# Mutations in a helical minibinder against a plant ARID protein

A phenylalanine, the middle one of three in a row, stood out in the binding site on this target, an ARID domain-containing protein from flowering plants (Mesangiospermae). Both helices of the 69-residue starting minibinder met its ring. Structures and effects on binding were computed, so they are presumably reasonable guesses and not measurements.

Target sequence: MSSDNESTPSQATVEMMATSPAKIKEYPEPLASHEVVVKDSSVFWDTLRRFHSIMSTKFMIPVIGGKELDLHVLYVEVTRRGGYEKVVVEKKWREVGGVFRFSATTTSASFVLRKHYLNLLFHYEQVHLFTARGPLLHPIGLFFFLKPSSIDYF

Starting binder: NPSEEEERLFRMYMRMARQFIRFFRQELRRRRRRPDAGSEEMQDTMEWMEMAIEMLREYMQELREEFAQ

The two are predicted to dock like this:
Amino acid sequence: MSSDNESTPSQATVEMMATSPAKIKEYPEPLASHEVVVKDSSVFWDTLRRFHSIMSTKFMIPVIGGKELDLHVLYVEVTRRGGYEKVVVEKKWREVGGVFRFSATTTSASFVLRKHYLNLLFHYEQVHLFTARGPLLHPIGLFFFLKPSSIDYF
Amino acid sequence: NPSEEEERLFRMYMRMARQFIRFFRQELRRRRRRPDAGSEEMQDTMEWMEMAIEMLREYMQELREEFAQ
Repeated sequence: MSSDNESTPSQATVEMMATSPAKIKEYPEPLASHEVVVKDSSVFWDTLRRFHSIMSTKFMIPVIGGKELDLHVLYVEVTRRGGYEKVVVEKKWREVGGVFRFSATTTSASFVLRKHYLNLLFHYEQVHLFTARGPLLHPIGLFFFLKPSSIDYF
Repeated sequence: NPSEEEERLFRMYMRMARQFIRFFRQELRRRRRRPDAGSEEMQDTMEWMEMAIEMLREYMQELREEFAQ
């Protein structure tokens, strides 16, 4: 009888997994100041594209409800609230989502925005808002670290 | 071509990711059947687990791409 169906994964396991796919061990220097990228959308888009190129990561602008997601607006709204982690901890993703004026059935929209931020903007935020140097860890570690308290703990 | 150590680590991380996915899928099925499944807290928790599964699938794809070089 297999124990796989009964095993509970551990936080230590997630931490190990977060270190495994790193091709770049450290973040690059900021490509522009945070103040400039917030105020000037052309600088934001130019530096964001260059950032993903430097990091060798995929960059595609998401489409939600038939419209391209404005990643600049998303970055500005999250960083003005103190960054990804703070928005999660303070439960402000619905507030951020409200800026985009999604339809009344938009509870899934905050989840979608949170995922796109993590995939496309999280590392950019670490560099440009926090001037983080490293180590670069896969975002899955932070995601699991911020799990809801009501999940059976592992 | 990857070393024996790299292959062992790849297999280990793939197993770990599959174990998490299996765990969350089972937990989602259990929680959907609870009397409080409609509560805001339970919905938020289930949405988190759905995102976790999606991120784990993406993590596994990244591992496959890195291992294949």

Each variant was built on the running best, initially the starting design. Mutated residues always belong to the binder.

## 1. Isoleucine in place of Glu66

Glu66, late in helix 2, only grazed the target's Pro21 and Ala22. Following the mutation, the complex was predicted to be about equally stable, and the starting design stayed. Isoleucine merely brushed Ala22, so the position seemed too peripheral to matter much.

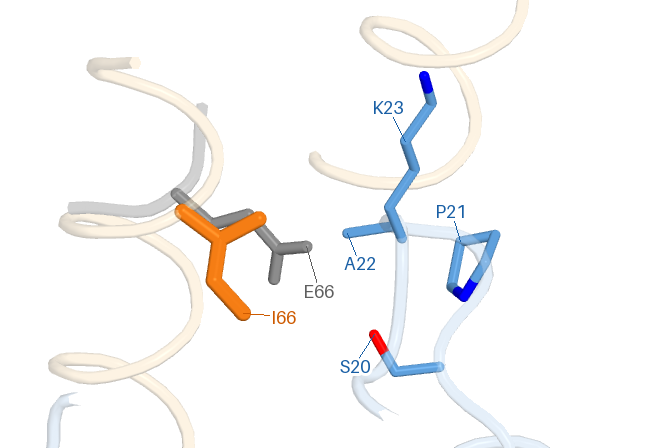
Isoleucine (orange) in place of Glu66 (gray), with target residues Ser20 to Lys23 (blue). Throughout, dashed lines are the polar contacts of just the one model drawn; some don't hold up in repeat predictions, and the text doesn't count them.

## 2. Leucine in place of Trp48

Trp48, on helix 2, lay against the target's Phe143, Phe144, Lys147, Pro148 and Ile151. Relative to the running best, the leucine variant was predicted to bind far worse, and it was dropped. It could not be placed reliably on the target. Leucine is also hydrophobic, but presumably too small to cover the surface spanned by the indole ring.

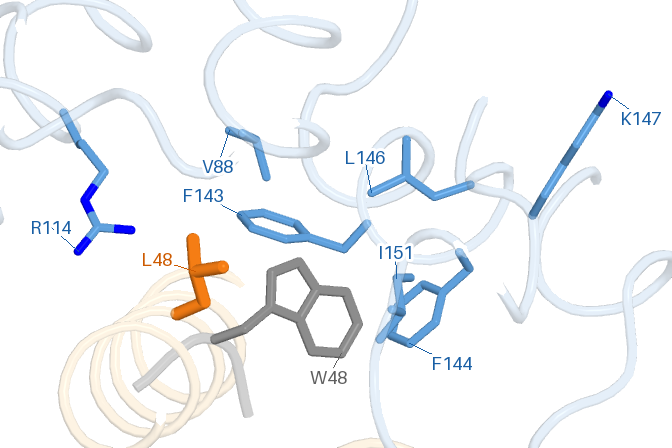
Leucine in place of Trp48, with target Phe143, Phe144, Lys147 and Ile151.

## 3. Glutamine in place of Ala52

One turn along, Ala52 rested on the target's Phe144. The glutamine variant was evaluated as a far looser predicted binder than the running best and was set aside. No dependable binding arrangement emerged. A longer, polar side chain probably could not fit where a methyl group had met the ring.

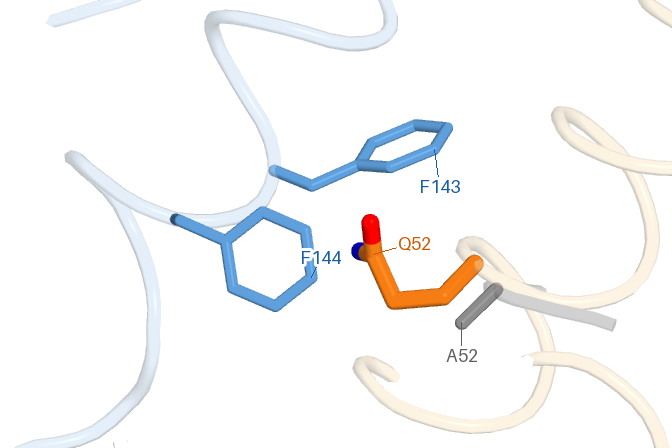
Glutamine in place of Ala52, with target Phe143 and Phe144.

## 4. Alanine in place of Glu54, arginine in place of Glu58, leucine in place of Glu62

On helix 2, Glu54 and Glu58 formed salt bridges with the target's Lys115, and Glu62 hydrogen-bonded to its His138. Applied to the running best, these mutations were predicted to disfavor binding strongly and were discarded. The binder's position became uncertain. Removing both acidic partners of Lys115 while adding a positive charge nearby was a plausible cause, though no single mutation could be blamed.

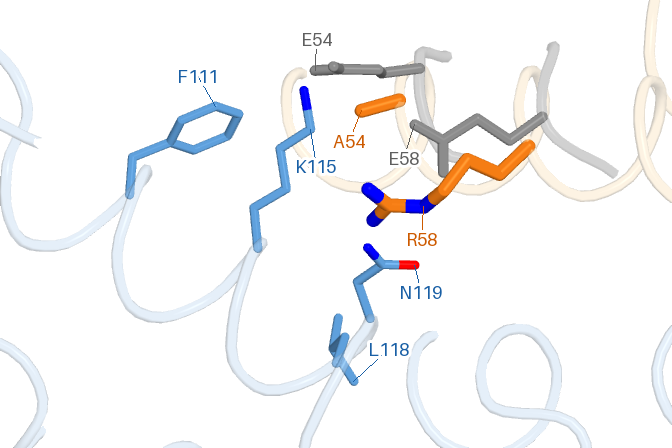
Alanine in place of Glu54 and arginine in place of Glu58, with target Phe111, Lys115, Leu118 and Asn119.

## 5. Arginine in place of Tyr59

Tyr59, on helix 2, contacted the target's Met17, His138 and Ile140 and hydrogen-bonded to Ser20 and the Met17 backbone. With arginine, the modelled complex was about as stable as before, and tyrosine was retained. Arginine kept the packing and bonded to the backbones of Met17 and Thr19. Its long stem and hydrogen-bonding tip apparently covered both of tyrosine's roles.

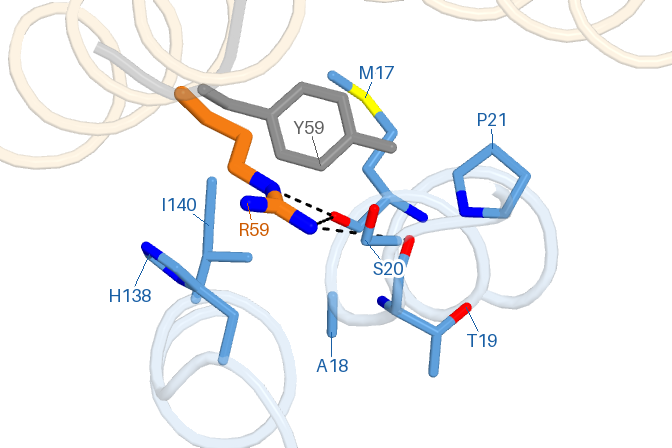
Arginine in place of Tyr59, with target Met17, Thr19, Ser20, His138 and Ile140.

## 6. Alanine in place of Phe20

Phe20, on helix 1, nestled among the target's Pro9, Thr13, Val14, Met17, Phe144 and Phe154. The alanine variant was expected to bind worse than the running best and was not kept. Alanine reached only Pro9. The binder's Leu56 gained contact with Met17, but the largely hydrophobic pocket was likely left underfilled.

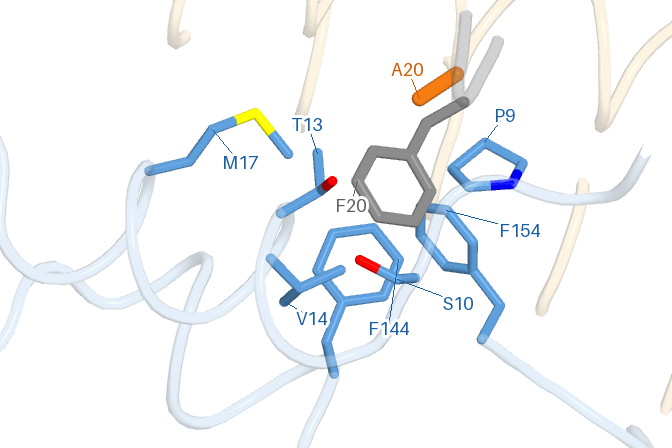
Alanine in place of Phe20, with target Pro9, Thr13, Val14, Met17, Phe144 and Phe154.

## 7. Phenylalanine in place of Met16, leucine in place of Met51, tyrosine in place of Leu63

The binder's Met16, on helix 1, touched the target's Thr13, Met16 and Met17. On helix 2, Met51 met Phe111, Lys115 and Phe143, while Leu63 skimmed Ser20 and Pro21. The resulting binder was predicted to be looser than the running best and was dropped.

Leu51 kept the old partners and added Arg114, and Tyr63 remained marginal. Phe16 traded the target's methionines for Pro9, while the binder's Phe20 lost Thr13 and Met17. Disturbed packing along helix 1 may have been responsible, but the mutations were not separated.

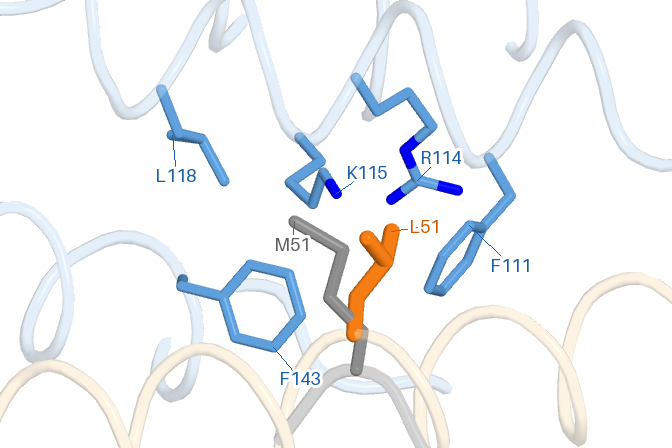
Leucine in place of Met51, with target Phe111, Arg114, Lys115 and Phe143.

## 8. Isoleucine in place of Tyr13, asparagine in place of Glu58, tyrosine in place of Glu65

Tyr13, on helix 1, lay along the target's Met16, Met17 and Ser20. Glu58 and Glu65 paired with the target's Lys115 and Lys58, respectively. Together the mutations were computed to be roughly binding-neutral, leaving the running best unchanged. Ile13 held on to Met17, Asn58 just reached Asn119, and Tyr65 found no lasting partner. Both salt bridges therefore looked dispensable, at least with Glu54 still present.

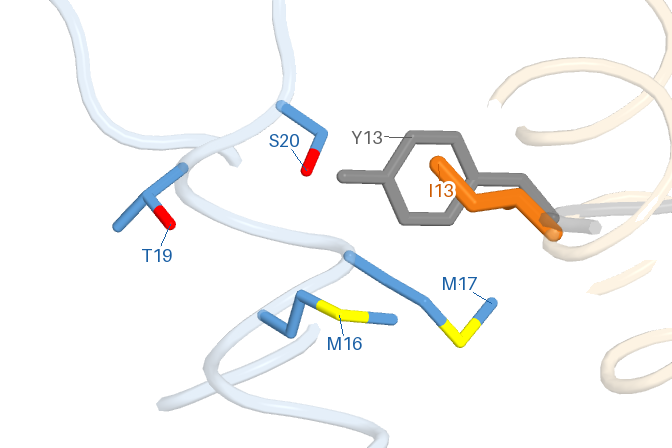
Isoleucine in place of Tyr13, with target Met16, Met17 and Ser20.

## 9. Leucine in place of Glu47, glutamine in place of Glu54, serine in place of Glu62

Glu47, on helix 2, leaned on the target's Phe111, while Glu54 engaged Lys115 and Glu62 engaged His138. Following these mutations, the complex was predicted to be much less stable, and they were discarded. No convincing placement was found. As in variant 4, several acids had gone at once, suggesting that their combined charge mattered beside this basic part of the target.

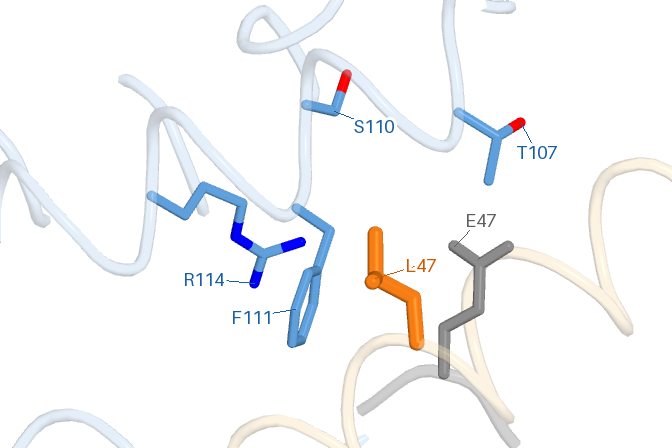
Leucine in place of Glu47, with target Thr107, Ser110, Phe111 and Arg114.

## 10. Tyrosine in place of Arg31

Arg31, on helix 1, hydrogen-bonded to the backbone of the target's Ser150. Relative to the running best, the tyrosine variant was predicted to bind better, and it became the new running best. Tyr31 made only glancing contact with Ser150 and Tyr153, which did not explain the gain. Shedding a positive charge may have helped.

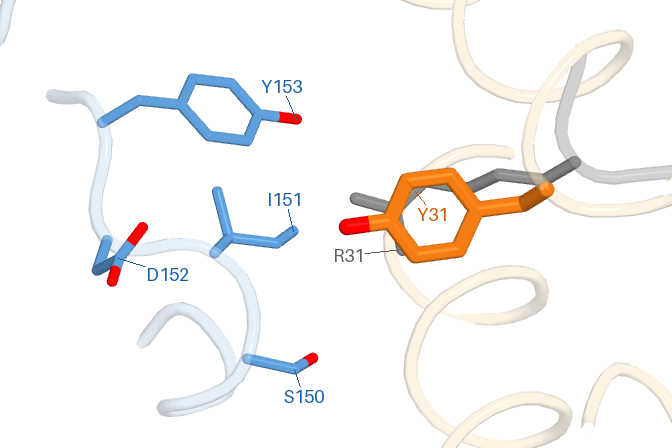
Tyrosine in place of Arg31, with target Ser150 to Tyr153.

## 11. Lysine in place of Glu47

Glu47 sat against the target's Phe111. Evaluated with lysine here, the binder was predicted to be looser than the running best, so glutamate stayed. Lysine kept Phe111 and also reached Ser108. With the packing preserved, the likelier cause was a positive charge placed near the target's Arg94.

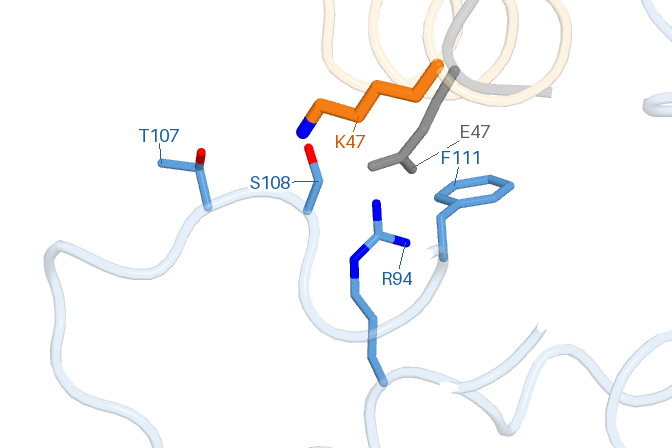
Lysine in place of Glu47, with target Arg94, Ser108 and Phe111.

## 12. Proline in place of Glu65

Glu65 formed a salt bridge with the target's Lys58. Applied to the running best, proline was about binding-neutral in the prediction and was not adopted. It had no persistent target contact, so the bridge again seemed optional. Proline disrupts helices, but this close to the chain's end it probably had little to disturb.

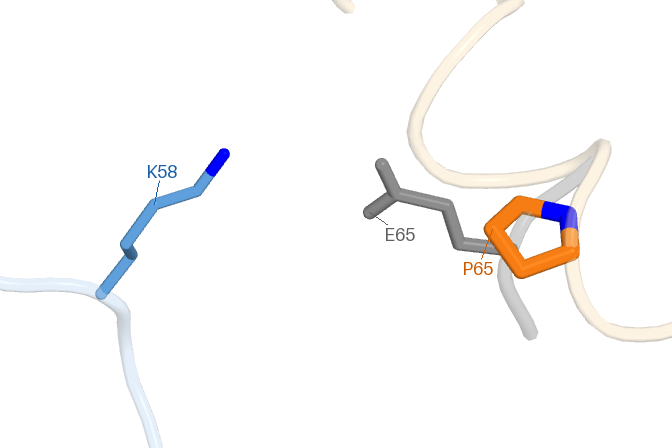
Proline in place of Glu65, with target Lys58.

## 13. Tyrosine in place of Phe23

Phe23, on helix 1, fitted against the target's Thr8, Pro9 and Tyr153. With tyrosine, the modelled complex was less stable, and the mutation was dropped. The ring lost Thr8, and the binder's Glu27 lost its hydrogen bond to Tyr153. The added hydroxyl may have upset a close fit.

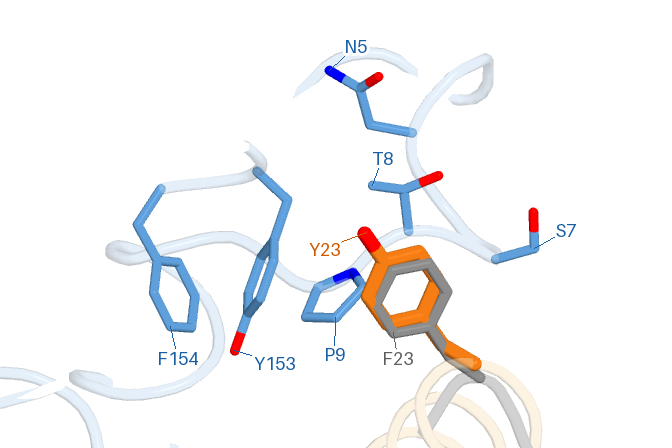
Tyrosine in place of Phe23, with target Thr8, Pro9, Tyr153 and Phe154.

## 14. Glutamine in place of Tyr13

Tyr13 covered the target's Met16, Met17 and Ser20. The glutamine variant was computed to bind worse than the running best and was set aside. Gln13 hydrogen-bonded to the backbones of Met16 and Thr19 but gave up the packing, and the binder's Tyr59 no longer lay against His138. Since isoleucine had been tolerated in variant 8, hydrophobic contact with Met17 seemed more valuable than these bonds.

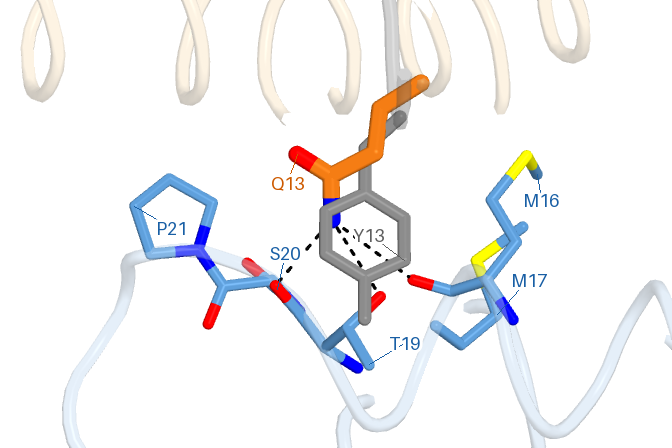
Glutamine in place of Tyr13, with target Met16, Met17, Thr19 and Ser20.

## 15. Valine in place of Thr45, arginine in place of Trp48, glutamine in place of Glu58

Thr45, on helix 2, hydrogen-bonded to the target's Ser150 and touched Ile151. Trp48 occupied the patch around Phe143 and Phe144, and Glu58 engaged Lys115 and Asn119. The resulting binder was predicted to be far looser than the running best and was discarded. Its placement was unreliable. Given variant 2, losing tryptophan was the leading suspect, although the other mutations could have contributed.

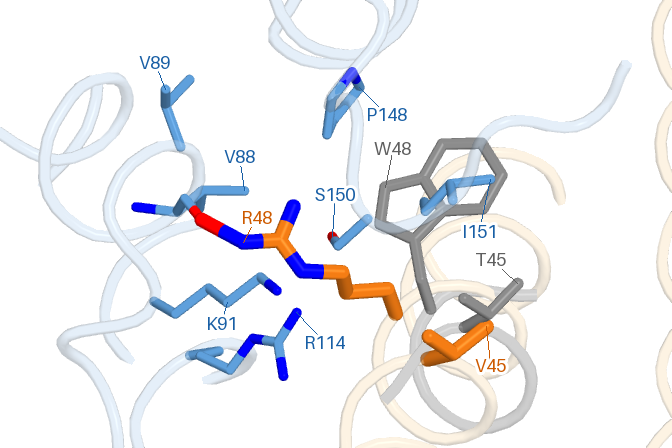
Arginine in place of Trp48 and valine in place of Thr45, with target Arg114, Pro148, Ser150 and Ile151.

## 16. Glutamate in place of Asp44, valine in place of Met51, arginine in place of Glu62

Asp44, on helix 2, paired with the target's Arg94. Met51 contacted Phe111, Arg114, Lys115 and Phe143, and Glu62 bonded to His138. Applied to the running best, the mutations were predicted to disfavor binding and were not kept.

The binder shifted on the target. Glu44 reached Lys91, Trp93 and the Arg94 backbone and paired with Arg114. Val51 lost Lys115 and Phe143, Arg62 only brushed Pro139, and the binder's Phe24 left Phe144. The new contacts apparently failed to offset those lost, though the responsible mutation was unclear.

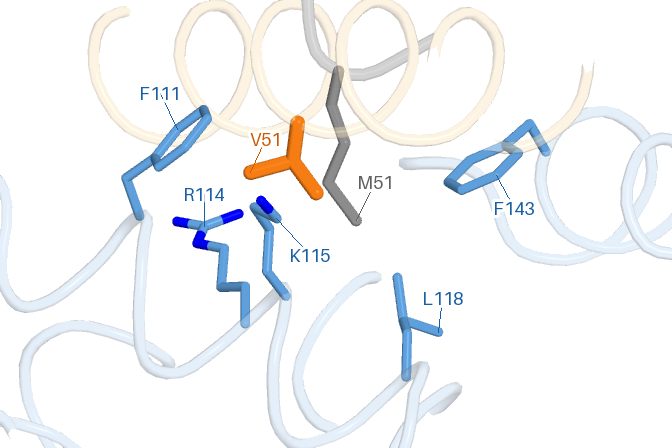
Valine in place of Met51, with target Phe111, Arg114, Lys115 and Phe143.

## 17. Alanine in place of Glu54

Glu54 lay against the target's Lys115 and formed a salt bridge with it. Following the mutation, predicted stability was about the same, and the running best stood. Alanine hardly reached the lysine, but Glu58 remained available and probably sufficed. This suggested that Ala54 alone had not caused the result of variant 4.

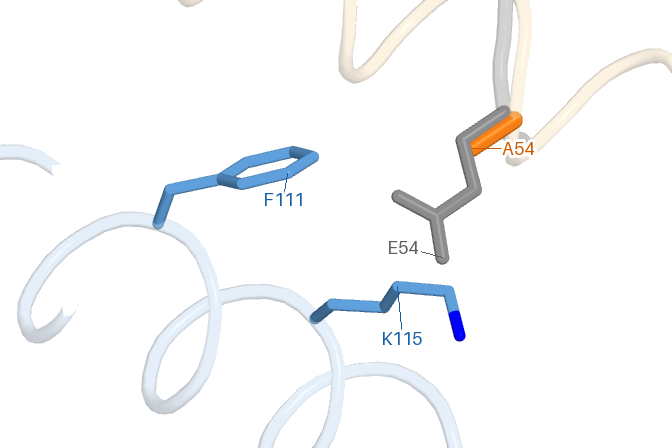
Alanine in place of Glu54, with target Phe111 and Lys115.

## 18. Proline in place of Glu58

Glu58 paired with the target's Lys115 and hydrogen-bonded to Asn119. Relative to the running best, the proline variant was expected to bind far worse, and it was dropped. Pro58 made no lasting contact, and the binder's Leu56 lost Phe144. Asparagine had been tolerated in variant 8, so distortion of helix 2 was a likelier cause than the missing charge.

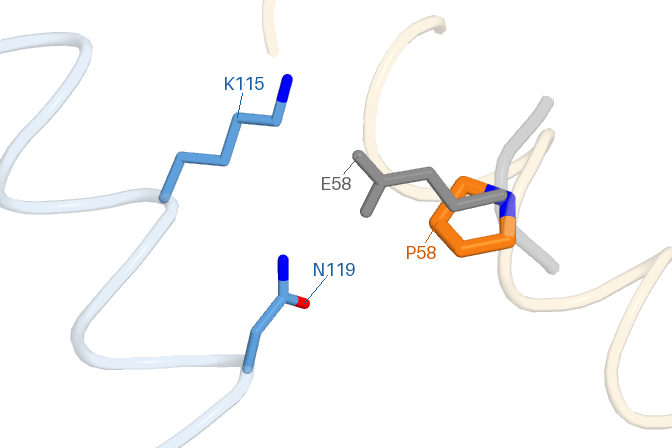
Proline in place of Glu58, with target Lys115 and Asn119.

## 19. Isoleucine in place of Met46, threonine in place of Met51, glutamine in place of Glu66

Met46, on helix 2, had no regular target partner. Met51 contacted the target's Phe111, Arg114, Lys115 and Phe143, and Glu66 grazed Pro21. The resulting binder was predicted to be tighter than the running best and replaced it.

Ile46 still made no steady contact, Gln66 skimmed Ala22, and Thr51 kept Lys115 and Phe143. The binder's Glu47 gained Ser108, while Trp48 gained Phe111 and a hydrogen bond to the Phe143 backbone. Threonine may have made room for the tryptophan while holding contacts that valine had lost, but no mutation was isolated for credit.

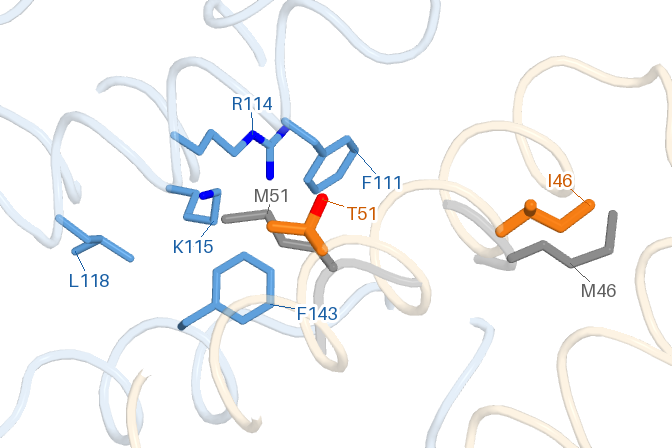
Threonine in place of Met51 and isoleucine in place of Met46, with target Phe111, Arg114, Lys115 and Phe143.

## The final design

Variant 19 was the overall best, carrying Tyr31, Ile46, Thr51 and Gln66. It was predicted to bind far better than the starting design, with a confidently modelled interface.

Final binder: NPSEEEERLFRMYMRMARQFIRFFRQELRRYRRRPDAGSEEMQDTIEWMETAIEMLREYMQELREQFAQ

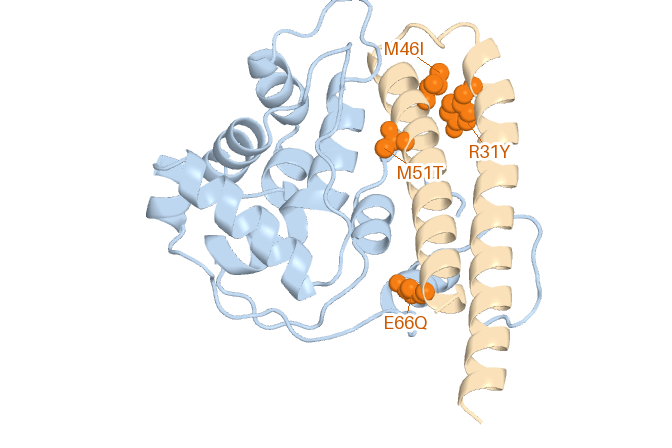
The final complex, with the target pale blue, the binder pale orange and side chains that differ from the start as orange spheres.

## What the target wants from a binder

The predictions favored a close hydrophobic fit around the target's Phe143 and Phe144. On the binder, that meant a large indole at position 48, a small side chain at 52 and a pocket-filling ring at 20, with Phe24, Met55 and Leu56 alongside. Position 23 preferred phenylalanine to tyrosine. Position 13 appeared to need hydrophobic contact with the target's Met17, while 59 accepted tyrosine or arginine, both able to pack and hydrogen-bond. Tyrosine was favored over arginine at 31, and threonine at 51 was supported only in combination.

The predictions also favored keeping helix 2 acidic where it faced the target's Arg94, Lys115 and His138. Glu54 or Glu58 could apparently be spared individually, and positions 65 and 66 were permissive. The changes to avoid were replacing Trp48, shrinking Phe20, putting a long polar side chain at 52, placing lysine at 47, removing Glu54 and Glu62 together with another acid, and introducing proline within the contacting stretch of helix 2.